Substitutions in a minibinder against a Corynebacterium putative PTS system IIABC component

The target was a putative PTS system IIABC component from Corynebacterium, possibly a single domain of it.

Target sequence: MTIPLSVRSPLSGTVVNLTQVPDPIFAMGTVGAGVAVIPDPGVEVVHITSPVDGLITRIMPHLFVVQPRSDVSLLVHLGVDTARLRGQGFDAKLSENSAVKQGQVVCSYAPKEIGRMGFDPIVMVVAMQHPQQLLEDVMIAGEPCEQGDRLYSL

Starting minibinder: RRRRRRDRFYYALVQIFNYFWRRNRRNRLDRRALRALRAAIEAFLDSEELRRHPGLRAAFREFYERVVDSGNFDWIDFLLELLEFKSVLRRLP

Predicted complex (target, then binder):
């Protein structure tokens, strides 16, 4: 029996169901299970923190994957379709194979700039390859969250 | 119009993968399931609709050969490649 893993919000904002994300690959559960966070309005730069202690196994300007244990990969994806920006509006602060603590800044991004370029700046926080029904203690959609608040447990 | 068509093909591919993911939720596909996945993708690539768009078909075939038909399929790497592939399709002429 594994110890429950609390997944903490990388940013302050408003929690929404993953099904509300305007990209079917997330909304349909293809990537996995989780929630999304709409960033607070009016913030020019958001400093994105790691949701868990772990190892950064993948990182790009607009996303990273942190692995807290061998059977869990958590994707933090900044915005919808933002790979198309080729890094514009994003600043990765760490590299692959960095060890991180929950709450450590991994990257930053500019949600207002992203929005002005026509992209949704919503942040997806997804346990890759997990079904939604296996998540526990899921934060209620529509509620505000502070950076570091528990979004769900695995 | 080109964007809608490209999205339609992209999500058709996504639906093929969703089918296989739901049967193998936490694990790599076994050999039988992987063969079935490859067959489904080959049928998609040979569809009449996709054959009418050879540039798009070529992009999907390259993705398949690089990511799926490699000797070492990994769902995490695949999902990340699938997210990136959407951007590639939207840059096609």
């Amino acid at each position: 029996m594994t110890i429950p893993l609390s997944v903490r919000s990388p940013l302050s904002g408003t929690v929404v169901n993953l099904t509300q994300v305007p990209d079917p690959i997330f909304a349909m559960g293809t990537v996995g299970a989780g929630v999304a966070v709409i960033p607070d309005p009016g913030v020019e730069v958001v400093h994105i923190t790691s949701p868990v202690d772990g190892l950064i196994t993948r990182i790009m300007p607009h996303l990273f994957v942190v692995q807290p244990r061998s059977d869990v990969s958590l994707l933090v994806h900044l915005g919808v379709d933002t790979a198309r920006l080729r890094g514009q509006g994003f600043d990765a602060k760490l590299s692959e194979n960095s060890a991180v603590k929950q709450g450590q800044v991994v990257c930053s991004y500019a949600p207002k700039e992203i929005g002005r370029m026509g992209f949704d700046p919503i942040v997806m926080v997804v346990a890759m390859q997990h079904p939604q029904q296996l998540l526990e203690d899921v934060m209620i959609a529509g509620e505000p969250c502070e950076q570091g608040d528990r979004l769900y447990s695995l | 119009r080109r964007r809608r068509r490209r999205d339609r093909f992209y999500y058709a591919l996504v639906q093929i993968f969703n089918y296989f993911w739901r049967r193998n939720r936490r694990n790599r596909l076994d050999r039988r399931a992987l063969r079935a996945l490859r067959a489904a993708i080959e049928a998609f690539l040979d569809s009449e609709e996709l054959r009418r768009h050879p540039g798009l078909r070529a992009a999907f075939r390259e993705f398949y050969e690089r990511v799926v038909d490699s000797g070492n399929f990994d769902w995490i790497d695949f999902l990340l490649e699938l997210l990136e592939f959407k951007s590639v399709l939207r840059r096609l002429p």

All structures and binding effects here are model predictions, and experiments might show something different.

The first candidate changed the binder's glycine 55 to arginine, at a helical position with no lasting target contact. This was computed to be favorable, and the candidate became the running best. Arg55 did not reach the target either, but elsewhere the binder's Phe17 settled against target Thr30, and its Trp21 hydrogen-bonded to that residue's backbone. Arginine suits a helix better than glycine does, so the benefit may have been indirect.

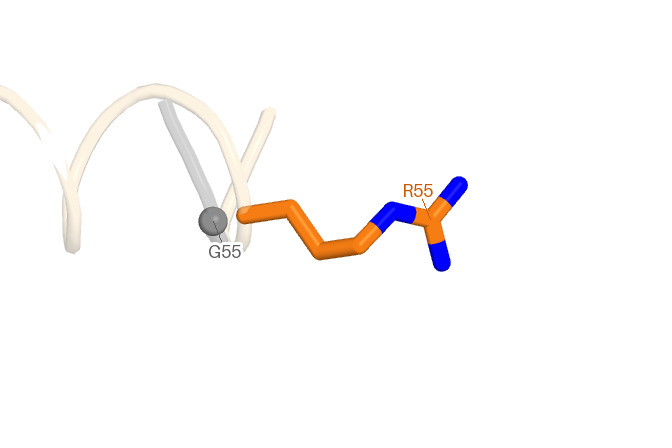
Glycine 55 to arginine, with the old side chain in gray and the new in orange; target residues, blue in close-ups, are too distant to appear. Only one of the repeated predictions is pictured each time, with dashes for its possible hydrogen bonds; only those that persist from model to model count as bonds in the text.

Tyrosine 11 to arginine replaced a ring in the binder's first helix that rested on target Pro24. The substitution was computed to be strongly unfavorable. Arg11 still touched Pro24, but the binder's Phe17 and Trp21 lost their contacts with target Thr30. A flat aromatic ring probably covers proline better than a flexible, charged chain can.

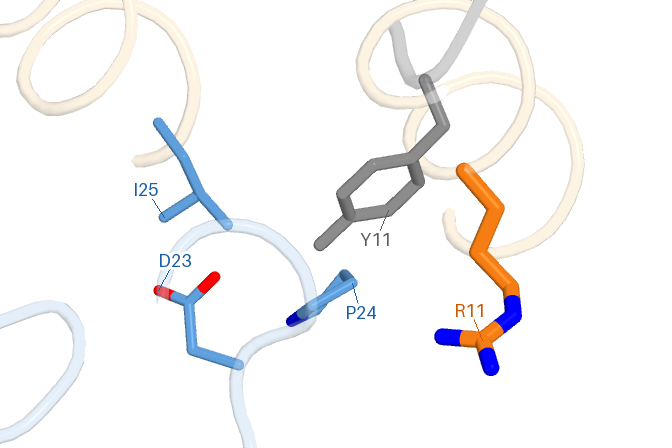
Tyrosine 11 to arginine, beside target Asp23, Pro24 and Ile25.

Next door, tyrosine 10 to lysine altered a binder residue that only grazed target Ile25. It was computed to be highly unfavorable. Lys10 brushed target Pro24, and the hydrogen bond from binder Trp21 to target Thr30 disappeared. Such light contacts hardly explain the penalty; the tyrosine may have supported the binder's own fold.

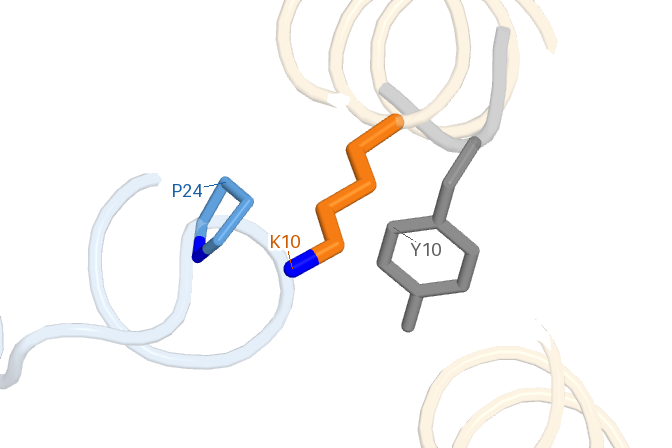
Tyrosine 10 to lysine near target Pro24, with the old binder laid onto the new pose.

Near the end of the binder's fifth helix, arginine 91 to glutamine removed a positive charge lying close to target Arg86. The result was computed to be unfavorable. Gln91 hydrogen-bonded to Arg86, but the binder's Phe17 and Trp21 lost their hold on target Thr30. The local chemistry looked better, so it does not account for the outcome.

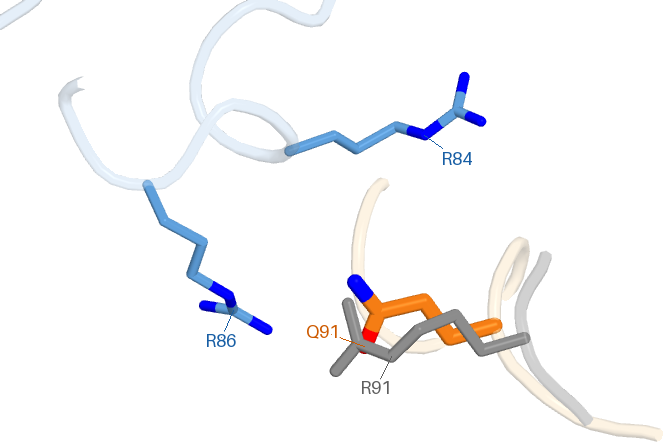
Arginine 91 to glutamine, with target Arg84 and Arg86.

The binder's Asn18, in the first helix, lay against target Thr30. Changing asparagine 18 to leucine was computed to be unfavorable. Leucine kept that contact, while the neighboring Phe17 and Trp21 lost theirs with the same threonine. This partly polar spot may suit a compact polar side chain better than a bulkier hydrophobic one.

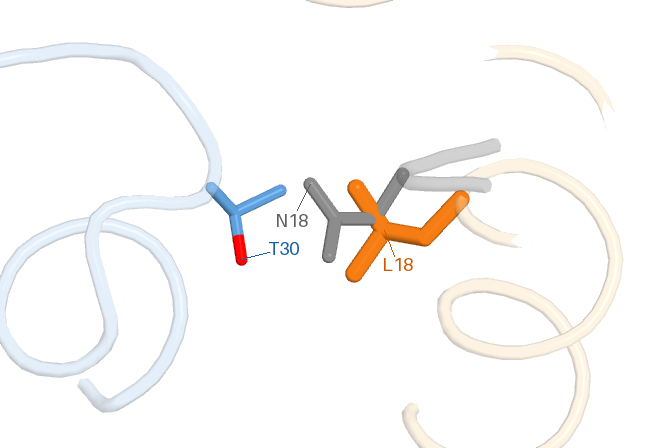
Asparagine 18 to leucine, next to target Thr30.

Leucine 79 to glutamate put a charge in the binder's fifth helix, where leucine had nestled against target Val31 and Met128. This candidate was computed to be unfavorable by a wide margin. Glu79 touched Met128 and Thr30 but no longer Val31. The likely cost was placing a carboxylate on a greasy surface with no positive partner.

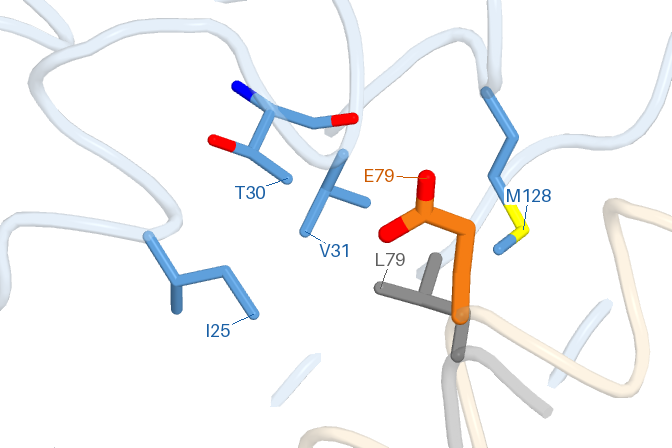
Leucine 79 to glutamate, among target Ile25, Thr30, Val31 and Met128.

In the loop before that helix, the binder's Asp74 formed a salt bridge with target Arg58. Aspartate 74 to tyrosine was computed to be very unfavorable. Tyr74 found no persistent contact, so a charge pair was apparently given up with nothing to replace it.

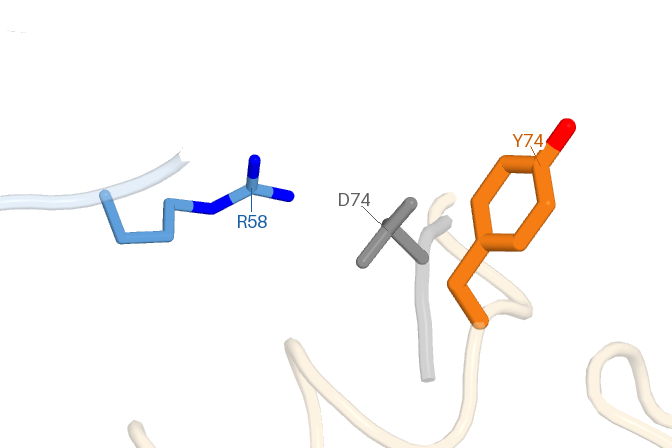
Aspartate 74 to tyrosine, near target Arg58.

Arginine 25 to threonine shortened a binder loop residue that leaned on target Pro131. This was computed to be unfavorable. Thr25 made no regular contact with the target, and binder Trp21 lost its hydrogen bond to target Thr30. Threonine was probably too short to span the gap.

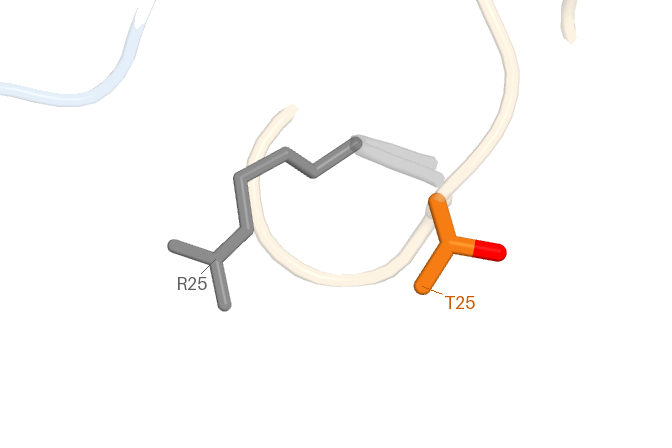
Arginine 25 to threonine, with the old binder laid onto the new pose and no target residue close enough to draw.

Leucine 83 to isoleucine reshaped a side chain in the binder's fifth helix that sat against target Ile25 and Phe26. Computed to be favorable, this candidate became the running best, with Arg55 retained. Ile83 touched Ile25, and nearby binder Leu80 gained contact with target Leu75, although binder Lys86 lost its salt bridge to target Asp81. Moving the branch while staying hydrophobic may have seated the helix better.

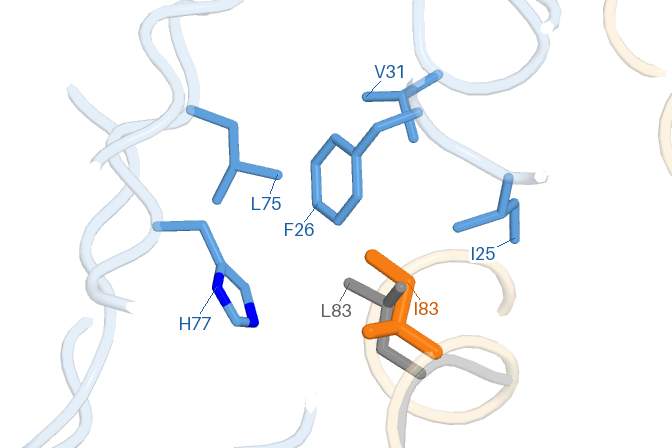
Leucine 83 to isoleucine, among target Ile25, Phe26, Val31, Leu75 and His77.

On the same helix, the binder's Leu80 now lay across target Arg58, Leu63 and Leu75. Leucine 80 to tryptophan was computed to be strongly unfavorable. The ring kept Arg58 and Leu63 and reached target Met60, but left Leu75, and several first-helix contacts were lost. Tryptophan was probably too large for the space that leucine filled.

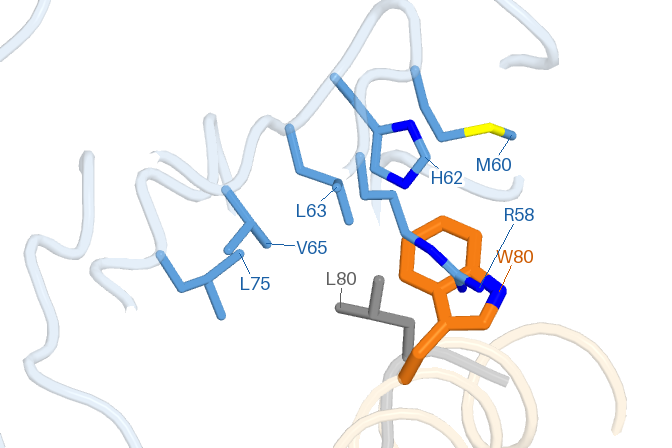
Leucine 80 to tryptophan, with target Arg58, Met60, His62, Leu63, Val65 and Leu75.

Arginine 26 to tyrosine changed a binder loop residue that formed a salt bridge with target Asp71 and a backbone hydrogen bond with target Gln129. The substitution was computed to be favorable and joined Arg55 and Ile83 in the running best. Tyr26 kept the backbone bond and lay against target Ser73, Met128 and Gln129. It also hydrogen-bonded to the Ser73 side chain and the backbone of target Asp71, Val72 and Ser73, while binder Asn27 bonded to the backbone of target Ser70. A ring tipped with a hydroxyl apparently offered this mixed surface more than the salt bridge had.

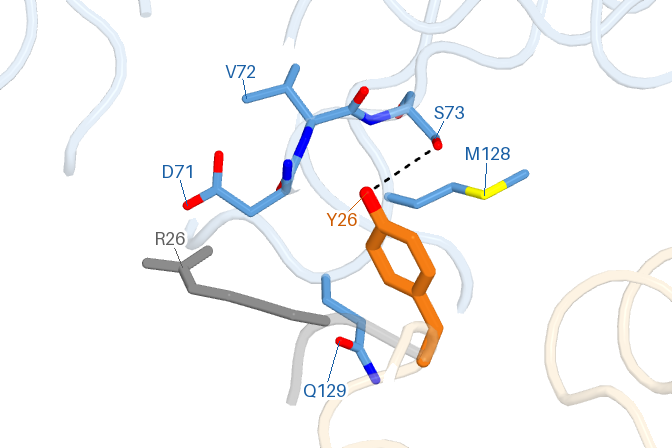
Arginine 26 to tyrosine beside target Asp71, Val72, Ser73, Met128 and Gln129, with the old binder laid onto the new pose.

Arginine 91 to glutamine was then tried on this running best, where the binder's arginine sat near target Arg84 and Arg86. It was computed to be roughly neutral and was not kept. Gln91 only skimmed Arg84. Neither attempt suggested that relieving the like charges here was worth much.

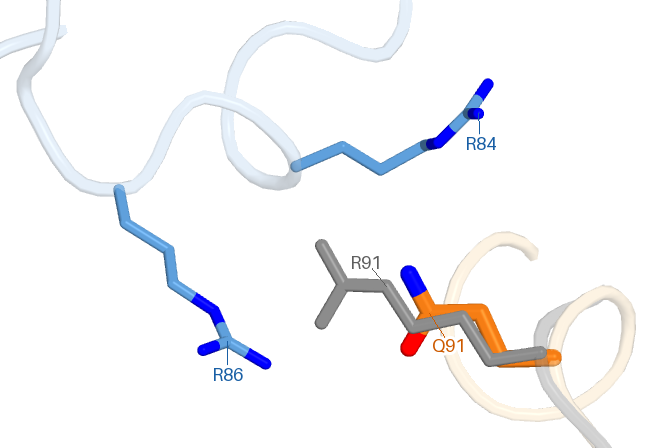
Arginine 91 to glutamine in the Tyr26 design, with target Arg84 and Arg86.

Asparagine 18 to threonine returned to the binder position resting on target Thr30. The effect was computed to be essentially neutral, so asparagine stayed. Thr18 preserved the contact, consistent with a preference for small polar residues, although leucine had been tested on an earlier design.

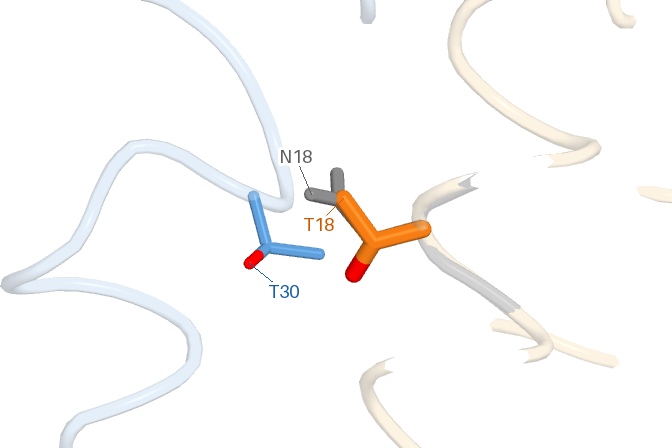
Asparagine 18 to threonine, next to target Thr30.

Leucine 80 to tryptophan was repeated with Tyr26 present, the binder's leucine still touching target Arg58, Leu63 and Leu75. It was computed to be highly unfavorable. Trp80 lay against target Met60, His62 and Leu63, abandoning both Arg58 and Leu75. Again the larger ring seemed unable to fit where leucine did.

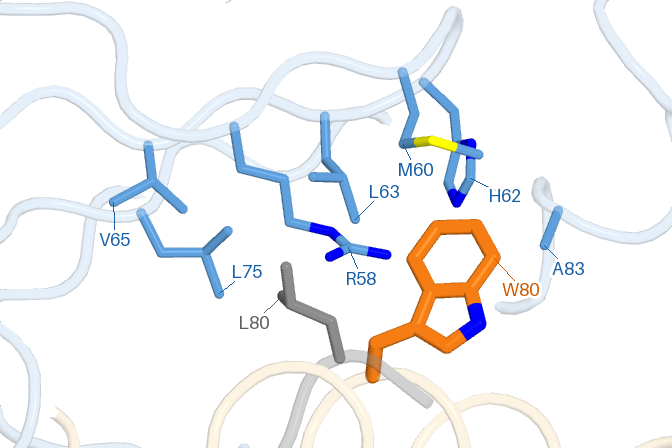
Leucine 80 to tryptophan in the Tyr26 design, with target Arg58, Met60, His62, Leu63, Leu75 and nearby residues.

Phenylalanine 17 to valine shrank a residue in the binder's first helix that contacted target Thr30. This was computed to be unfavorable. Val17 still touched Thr30, but the binder shifted, and its Trp21 lost hydrogen bonds to target Thr30 and Gln129 along with its contact with Met128. The ring's bulk may have held the helix in position for Trp21.

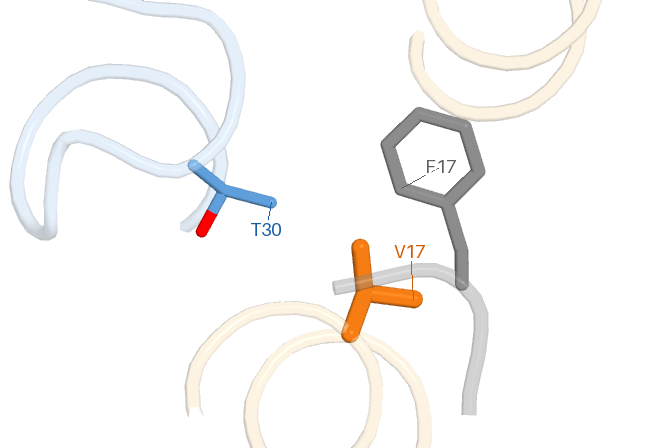
Phenylalanine 17 to valine, next to target Thr30.

Tyrosine 10 to lysine was also revisited, with the binder's tyrosine still at the fringe of target Ile25. Its effect was computed to be strongly unfavorable. Lys10 pressed against Ile25, but the binder moved, its Asn18 parting from target Thr30 and its Trp21 from Thr30 and Met128. Both attempts suggested that Tyr10 helped position the first helix.

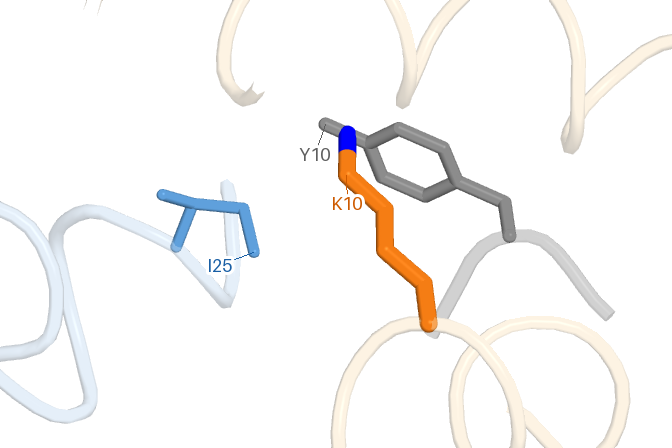
Tyrosine 10 to lysine in the Tyr26 design, near target Ile25.

Aspartate 7 to arginine reversed a charge early in the binder's first helix, at a position that stayed clear of the target. It was computed to be about neutral and was not carried forward. Arg7 stayed clear too, which probably explains the indifference.

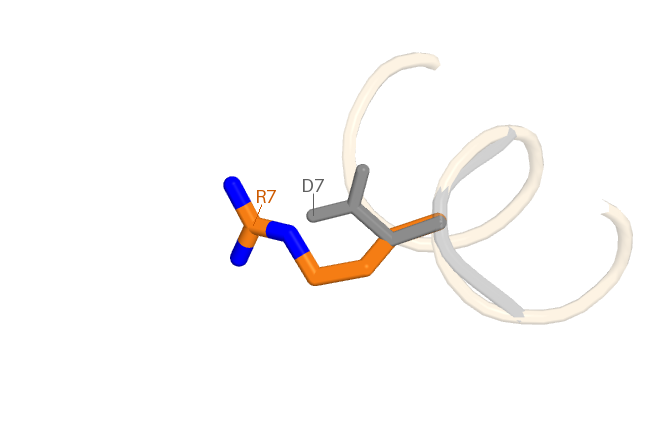
Aspartate 7 to arginine, with no target residue close enough to draw.

The best design overall combined glycine 55 to arginine, leucine 83 to isoleucine and arginine 26 to tyrosine. It was computed to be far more favorable than the start, with a confidently predicted interface.

Final minibinder: RRRRRRDRFYYALVQIFNYFWRRNRYNRLDRRALRALRAAIEAFLDSEELRRHPRLRAAFREFYERVVDSGNFDWIDFLLELIEFKSVLRRLP

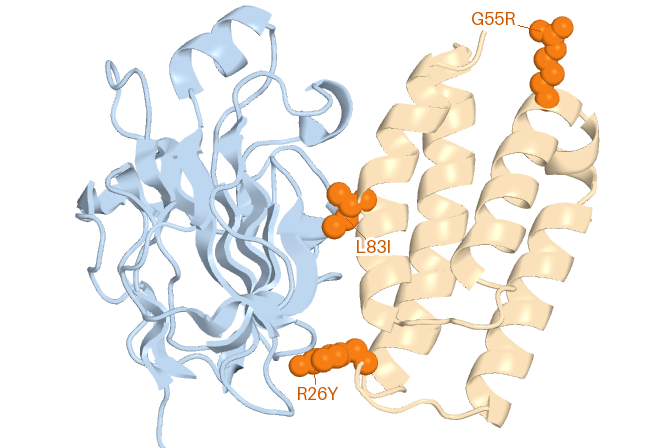
The whole final complex, with the target pale blue, the binder pale orange and side chains that differ from the start as orange spheres.

For this target, the predictions favored moderately sized aliphatic residues on the binder's fifth helix: Leu79 against target Val31 and Met128, Leu80 against target Leu63 and Leu75, and Ile83 against target Ile25 and Phe26. Around that core, binder Asp74 and Asp77 paired with target Arg58, while binder Lys86 and Arg90 met the target's acidic Asp23 and Asp81 patch. Of these charged residues, only Asp74 was tested.

On the first helix, the predictions favored aromatic rings at positions 10, 11 and 17 and a compact polar residue at 18, with the untested Trp21 bonding to the backbone of target Thr30 and Val31. In the following loop, they favored the long Arg25 and a tyrosine at 26 that both packed and hydrogen-bonded around target Ser73, Met128 and Gln129. Away from the interface, arginine was preferred to glycine at 55. They disfavored an acid at 79, tryptophan's bulk at 80, losing the acid at 74, shortening 17 or 25, and trading the tyrosines at 10 and 11 for basic residues.